Mutating a minibinder against a bacterial glutaredoxin family protein

The target, a bacterial glutaredoxin family protein, has this sequence: MPEVTVYTTSTCPWCSKLKSFLKEEGISFTEVNVGEDPEAARRMVKLTGQRSVPVTTIDEQIIIGYDPDGIRAALADVEAGES

The starting binder, a 94-residue minibinder, has this sequence: SPEAIKKMFEYLFSDEAVKILEERLGLEVIPVGNVWFDEDKGRYEYEGKIFVSKSKRDEFYEVIEDLFEILKEREPDVSKDDFMKMVDDALKNQ

Here is the predicted structure of the unmutated complex.
């Protein structure tokens, strides 16, 4: 099972839209609210090079912004690579 | 200009600005957020947080004023009041 993490802030409209997309697609994810947790914000920047939310990670792949097609492609790649 | 908000956000949240802040304050500064064009309002909107120690808040604002002067020289249409509001918004609820 791929590990899906979404980095968000509470007031981010695109973060809300992304979470709705993931829920509608039945994609399980962990949400990390970087607006409430400076250590989480630091980790997001270190791992992804991004200061802008939302950011989605799917295993080692990074999808920047609201990008449903990018998320679908990343999930397909992970599934194709699983033994 | 209509892009002034976007330019101010992009600079404030840039690696250049963060490096200056961290060097002057001697501590970590972590801005996270987003800027986007809101079609319904016809303008750029933003949201974000800047994590920085409250104990250095006065020094932080001194550096912020220096950052604005750097930005203003590059982008003459930016507003100090808008820039300071953006910083205040990003520090809110810390």
């Amino acid at each position: 099972m791929p590990e899906v993490t979404v980095y968000t802030t509470s007031t981010c409209p695109w973060c809300s839209k992304l979470k709705s997309f993931l829920k509608e697609e039945g994609i399980s994810f962990t949400e990390v609210n970087v607006g409430e947790d400076p250590e989480a914000a630091r980790r997001m920047v270190k791992l992804t090079g991004q200061r802008s939310v939302p950011v989605t990670t799917i295993d080692e792949q990074i999808i920047i912004g609201y990008d449903p097609d990018g998320i679908r492609a990343a999930l397909a790649d992970v599934e194709a690579g699983e033994s | 200009s209509p892009e002034a908000i976007k330019k101010m956000f992009e600079y404030l949240f840039s690696d250049e600005a963060v490096k200056i802040l961290e060097e002057r304050l001697g501590l970590e500064v972590i801005p996270v957020g987003n800027v986007w064009f809101d079609e319904d309002k016809g303008r750029y909107e933003y949201e974000g947080k800047i994590f920085v120690s409250k104990s250095k808040r006065d020094e932080f604002y001194e550096v912020i004023e220096d950052l604005f002067e750097i930005l203003k020289e590059r982008e003459p249409d930016v507003s100090k009041d808008d820039f300071m509001k953006m910083v205040d918004d990003a520090l809110k609820n810390q």

The site on the target combines a stretch from Thr9 to Trp14, a loop containing Val34 and Gly35, a helix bearing Pro38, Ala41, Arg42, Met44 and Val45, and a loop from Arg51 to Pro54. The binder meets it mainly with two strands, helped by a loop and its second helix. All structures here are predicted, and each effect comes from comparing computed interfaces rather than from measurement.

Round 1. The mutation is tryptophan in place of the binder's Phe51, a second-strand residue resting against the target's Val34, Gly35, Pro38 and Ala41. The modeled complex suggests that this loosens binding relative to the starting design, which remains the running best. No reliable pose emerges, so the new contacts are unknown, but the larger ring may fit this shallow surface poorly.

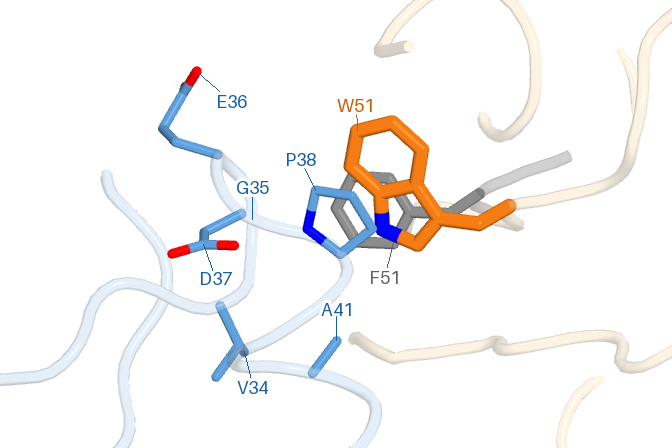
Tryptophan in place of Phe51 near the target's Val34, Gly35, Pro38 and Ala41, with the old side chain gray, the new one orange and target residues blue. These views use one predicted model apiece and draw its polar contacts as dashes; only those that persist from model to model count as bonds in the text.

Round 2. Valine goes in place of Gly33, in the binder's first strand, whose backbone hydrogen-bonds to the backbone of the target's Arg51 and Val53. It would seem that this leaves predicted affinity lower, and the mutation is dropped. The binder's placement becomes uncertain. Glycine lets two backbones approach closely, and a branched side chain probably gets in the way.

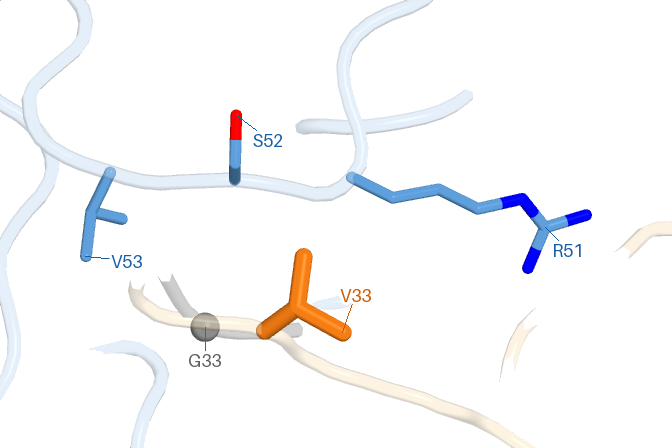
Valine in place of Gly33, with the target's Arg51, Ser52 and Val53.

Round 3. The binder is altered by arginine in place of Glu28, a loop residue that lies against the target's Arg42 and forms a salt bridge with it. Its predicted grip is thereby loosened, so Glu28 stays. The model finds no dependable arrangement, but a likely cause is that an attraction has become a repulsion between two positive charges.

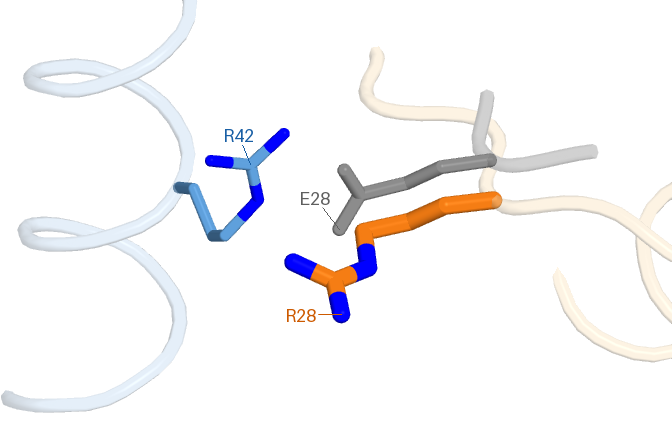
Arginine in place of Glu28, with the target's Arg42.

Round 4. Next is tryptophan in place of Ile30, in the binder's first strand, which touches Ala41 and Arg42 on the target's helix. The modeled complex suggests weaker binding than the running best, which is retained. The pose is too uncertain to interpret, though a bulky ring could plausibly hold the strand away from the helix.

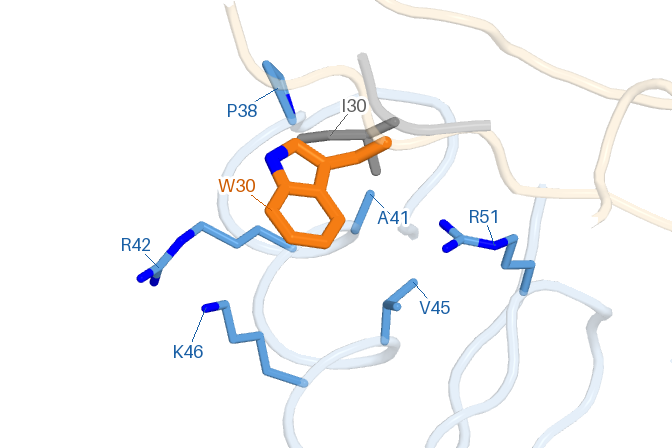
Tryptophan in place of Ile30, with target residues including Ala41, Arg42 and Val45.

Round 5. Arginine goes in place of the binder's Pro31, a first-strand residue lying against the target's Arg51. Predicted affinity would seem to end up lower, and proline stays. No trustworthy pose results. Losing proline's compact, rigid ring may be the cost, perhaps compounded by a positive charge beside Arg51.

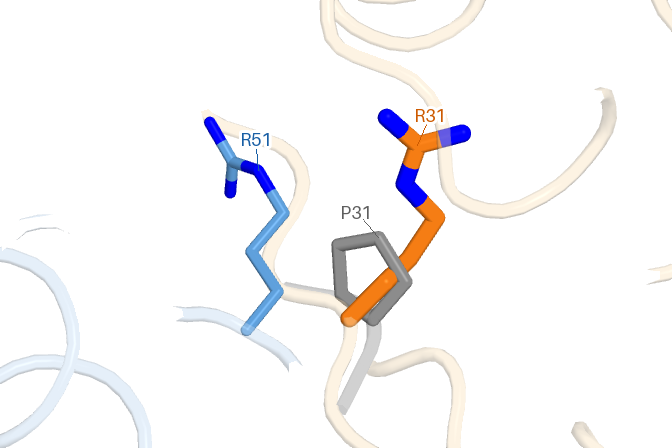
Arginine in place of Pro31, with the target's Arg51.

Round 6. The binder receives phenylalanine in place of Glu47, a second-strand residue that hydrogen-bonds to the target's Thr9 and Thr11 and touches Cys12. Its predicted grip is kept about as it was, and the mutation is not carried forward. The ring rests on both threonines, without the hydrogen bonds or the Cys12 contact. New packing may roughly repay the lost polar interactions.

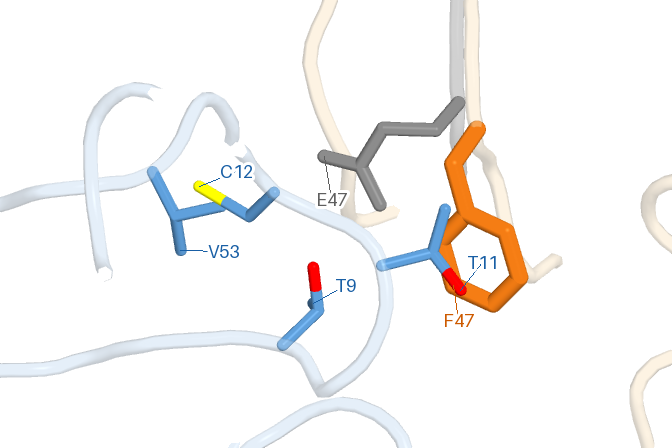
Phenylalanine in place of Glu47, with the target's Thr9, Thr11 and Cys12.

Round 7. Valine goes in place of the binder's Ile30, the residue against the target's Ala41 and Arg42. The modeled complex suggests that this loosens binding, so isoleucine stays, and no convincing pose is found. Valine is only one carbon smaller. Since tryptophan also fares worse, the position appears to need a close match in shape.

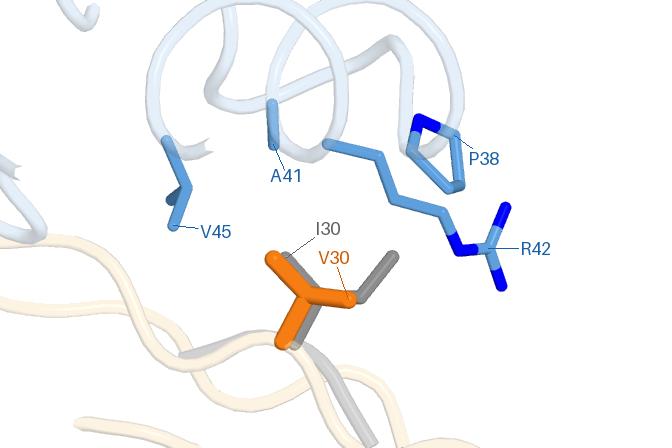
Valine in place of Ile30, with the target's Pro38, Ala41, Arg42 and Val45.

Round 8. The mutation is tyrosine in place of Val32, in the binder's first strand, which nestles among the target's Val34, Ala41 and Met44. It would seem to leave computed affinity lower, and it is set aside. The complex cannot be modeled with confidence. This small hydrophobic patch probably has no room for a long ring with a polar tip.

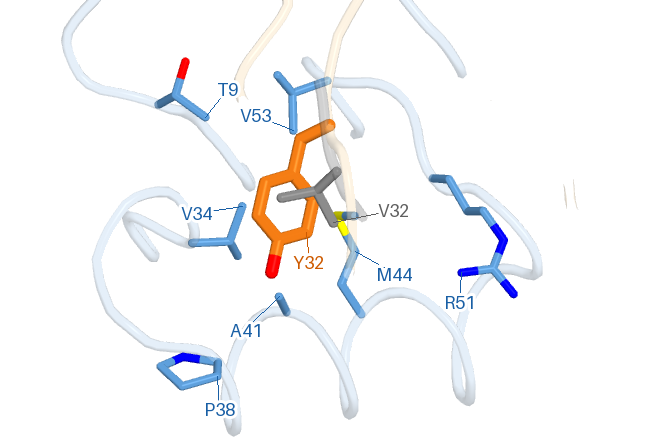
Tyrosine in place of Val32, with target residues including Val34, Ala41 and Met44.

Round 9. The binder is altered by tyrosine in place of Lys49, a second-strand residue touching the target's Gly35. Its predicted grip is greatly tightened, and this design becomes the running best. Tyr49 keeps the Gly35 contact and also reaches the target's Thr9. Elsewhere, the binder's Trp36 now meets Cys12, while its Glu47 rests on Thr9 and hydrogen-bonds to the backbone of Ser10. Glycine leaves its backbone exposed, and a flat ring likely covers it better than a flexible lysine does, helping neighboring residues settle.

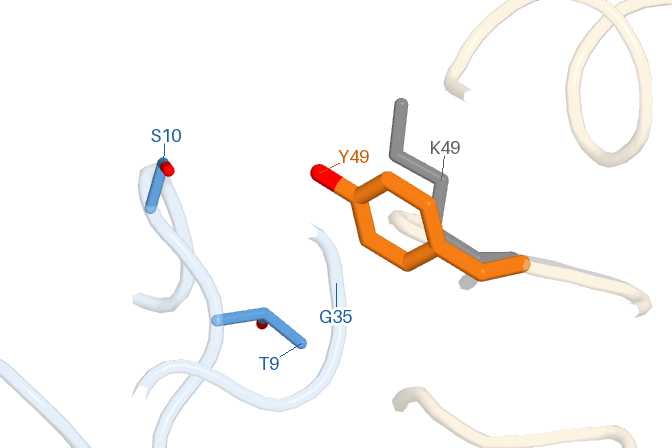
Tyrosine in place of Lys49, with the target's Thr9, Ser10 and Gly35.

Round 10. With Tyr49 present, tryptophan again goes in place of the binder's Phe51, which now touches the target's Gly35, Pro38 and Ala41. The modeled complex suggests looser binding than the running best, so phenylalanine stays. Trp51 keeps all three contacts and adds the target's Asp37, while the binder's Asn34 gains contact with Cys12 and Val53. These contacts do not explain the loss, and touching more residues need not mean fitting better.

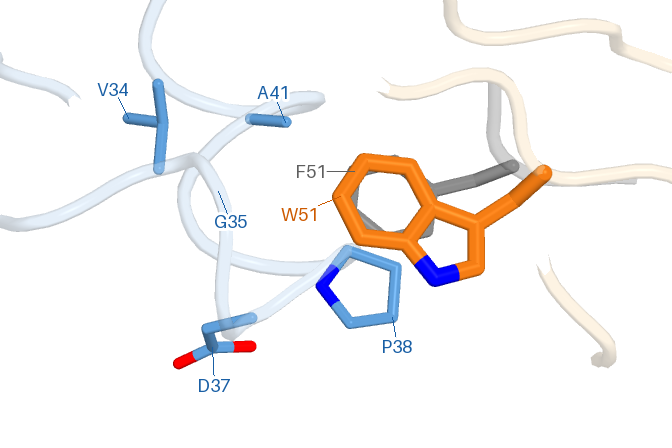
Tryptophan in place of Phe51, with the target's Gly35, Asp37, Pro38 and Ala41.

Round 11. Glutamine goes in place of Val18, on the binder's second helix, which lies against the target's Arg51. It would seem that this leaves predicted affinity far lower, and valine is kept. Gln18 still touches Arg51, so the contacts alone give no explanation. Possibly a compact nonpolar group supports arginine's hydrocarbon stem, or the binder's own fold, better than a flexible amide.

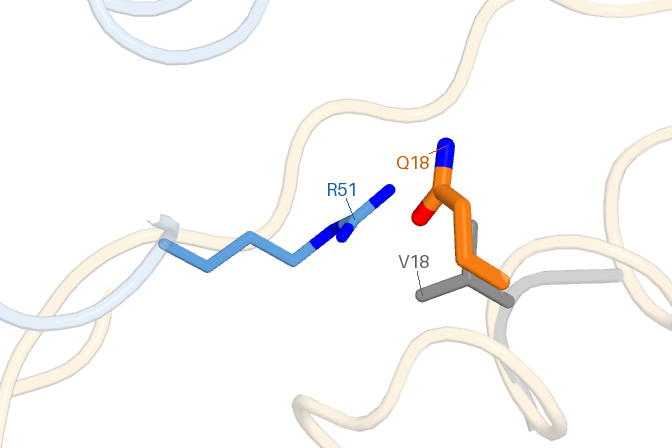
Glutamine in place of Val18, with the target's Arg51.

Round 12. The binder takes lysine in place of Phe51, the ring over the target's Gly35, Pro38 and Ala41. Its predicted grip is greatly loosened, and the running best stands. Lys51 retains only Pro38. The binder's Glu28 gains a salt bridge to the target's Lys46, and its Ile30 reaches Val45, but these apparently do not compensate. Together with the tryptophan results, this suggests that the surface suits a flat nonpolar ring of phenylalanine's size.

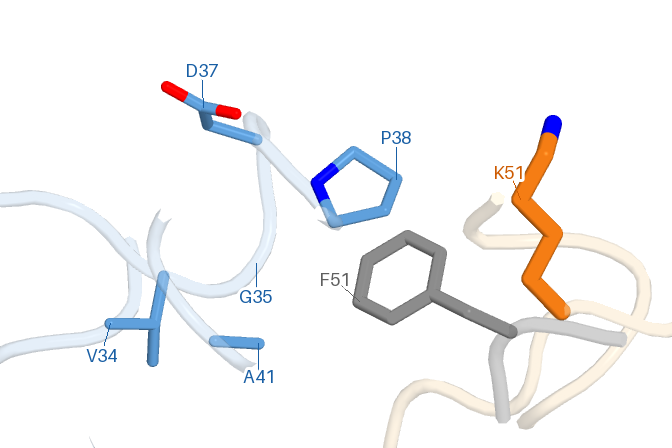
Lysine in place of Phe51, with the target's Gly35, Pro38 and Ala41.

Round 13. Tyrosine goes in place of the binder's Pro31, beside the target's Arg51. The modeled complex suggests much weaker binding, and the mutation is discarded. No credible pose is available. Because neutral tyrosine loses ground as arginine did, charge cannot be the whole story, and proline's small size or backbone constraint is the likelier requirement.

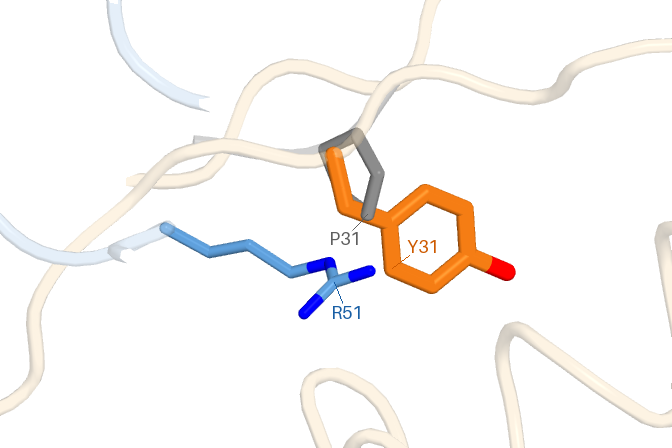
Tyrosine in place of Pro31, with the target's Arg51.

Round 14. The mutation is alanine in place of the binder's Val32, which contacts the target's Val34, Ala41 and Met44. Predicted affinity would seem to fall sharply, so valine remains. The binder's position is left in doubt. Alanine probably underfills the space that tyrosine would overfill, and it also favors a strand less than valine does.

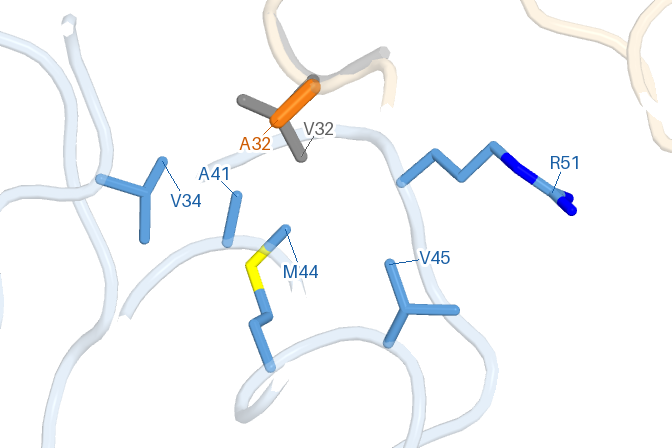
Alanine in place of Val32, with target residues including Val34, Ala41 and Met44.

Round 15. The binder is altered by isoleucine in place of Phe13, a first-helix residue that only grazes the target's Arg51. Its predicted grip is thereby tightened, making this the running best, with Tyr49 retained. Ile13 lies against the target's Arg51 and Ser52, and its backbone hydrogen-bonds to Arg51. The binder's Val32 also reaches Arg51, while its Asn34 and the backbone of its Gly33 hydrogen-bond to Ser52. The smaller side chain may let this target loop sit closer to both helix and strand.

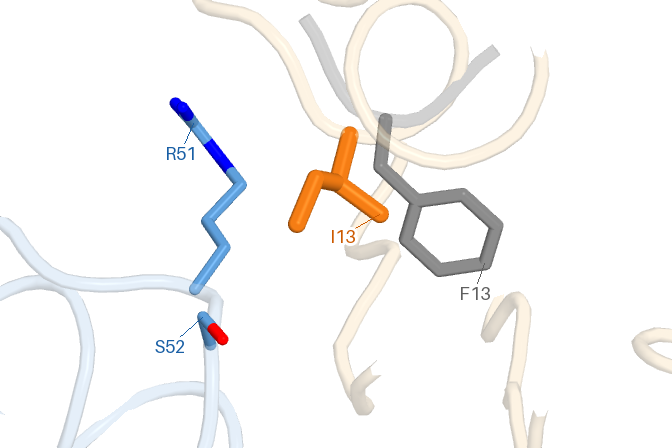
Isoleucine in place of Phe13, with the target's Arg51 and Ser52.

Round 16. Lysine goes in place of the binder's Ile30, which rests on the target's Ala41 and Arg42. The modeled complex suggests that this loosens binding versus the running best, and it is not kept. Lys30 touches Arg42 and Val45 but loses Ala41. As with tryptophan and valine, isoleucine's particular fit seems to be missed, and a positive charge near Arg42 may add to the cost.

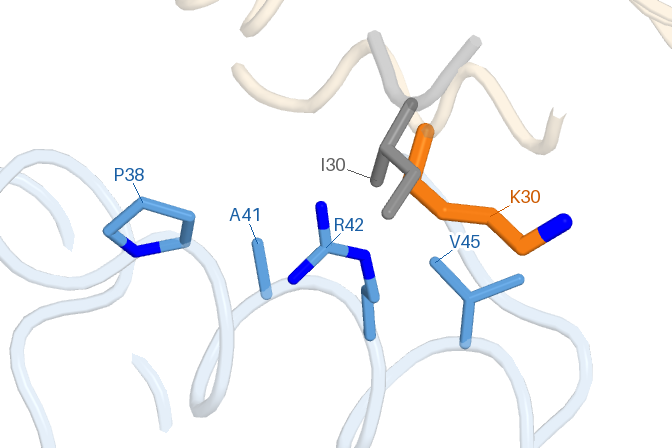
Lysine in place of Ile30, with the target's Ala41, Arg42 and Val45.

The best design overall carries tyrosine in place of Lys49 and isoleucine in place of Phe13. Its interface is modeled with confidence, and it is predicted to bind far better than the starting design.

Its sequence is: SPEAIKKMFEYLISDEAVKILEERLGLEVIPVGNVWFDEDKGRYEYEGYIFVSKSKRDEFYEVIEDLFEILKEREPDVSKDDFMKMVDDALKNQ

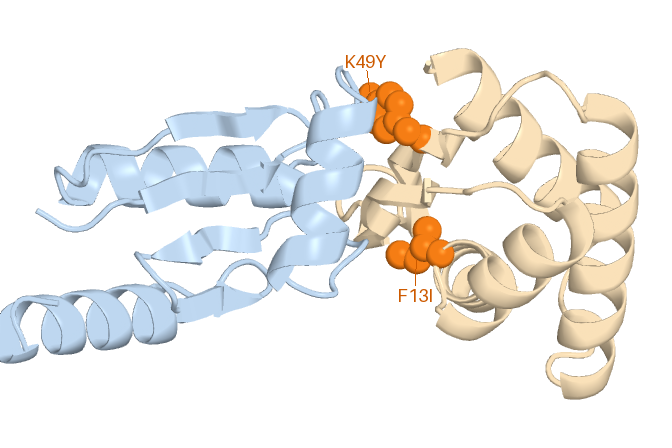
The whole final complex, with the target pale blue, the binder pale orange and the side chains of Ile13 and Tyr49 as orange spheres.

Along the target's helix and the loop before it, the predictions favor closely sized nonpolar side chains: the binder's Ile30 on Ala41 and Arg42, Val32 among Val34, Ala41 and Met44, and Phe51 over Gly35, Pro38 and Ala41. They favor an aromatic Tyr49 spanning the target's Thr9 and Gly35, and an acidic Glu28 facing the target's Arg42. The binder's Glu47 hydrogen-bonds to the target from Thr9 to Cys12, although phenylalanine did about as well there in the starting design.

Around the target's Arg51, the predictions favor the binder's compact Ile13, Val18 and Pro31, with Gly33 allowing the backbones to pair. The binder's Asp15 forms a salt bridge to Arg51, Asn34 hydrogen-bonds to Ser52 and Val53, and Trp36 covers Cys12 and Pro13, but none of these three was varied. On this evidence, a binder should avoid extra bulk at its positions 30 to 33 and 51, smaller side chains at 30 and 32, a polar amide at 18, and positive charge at 28, 30, 31 and 51.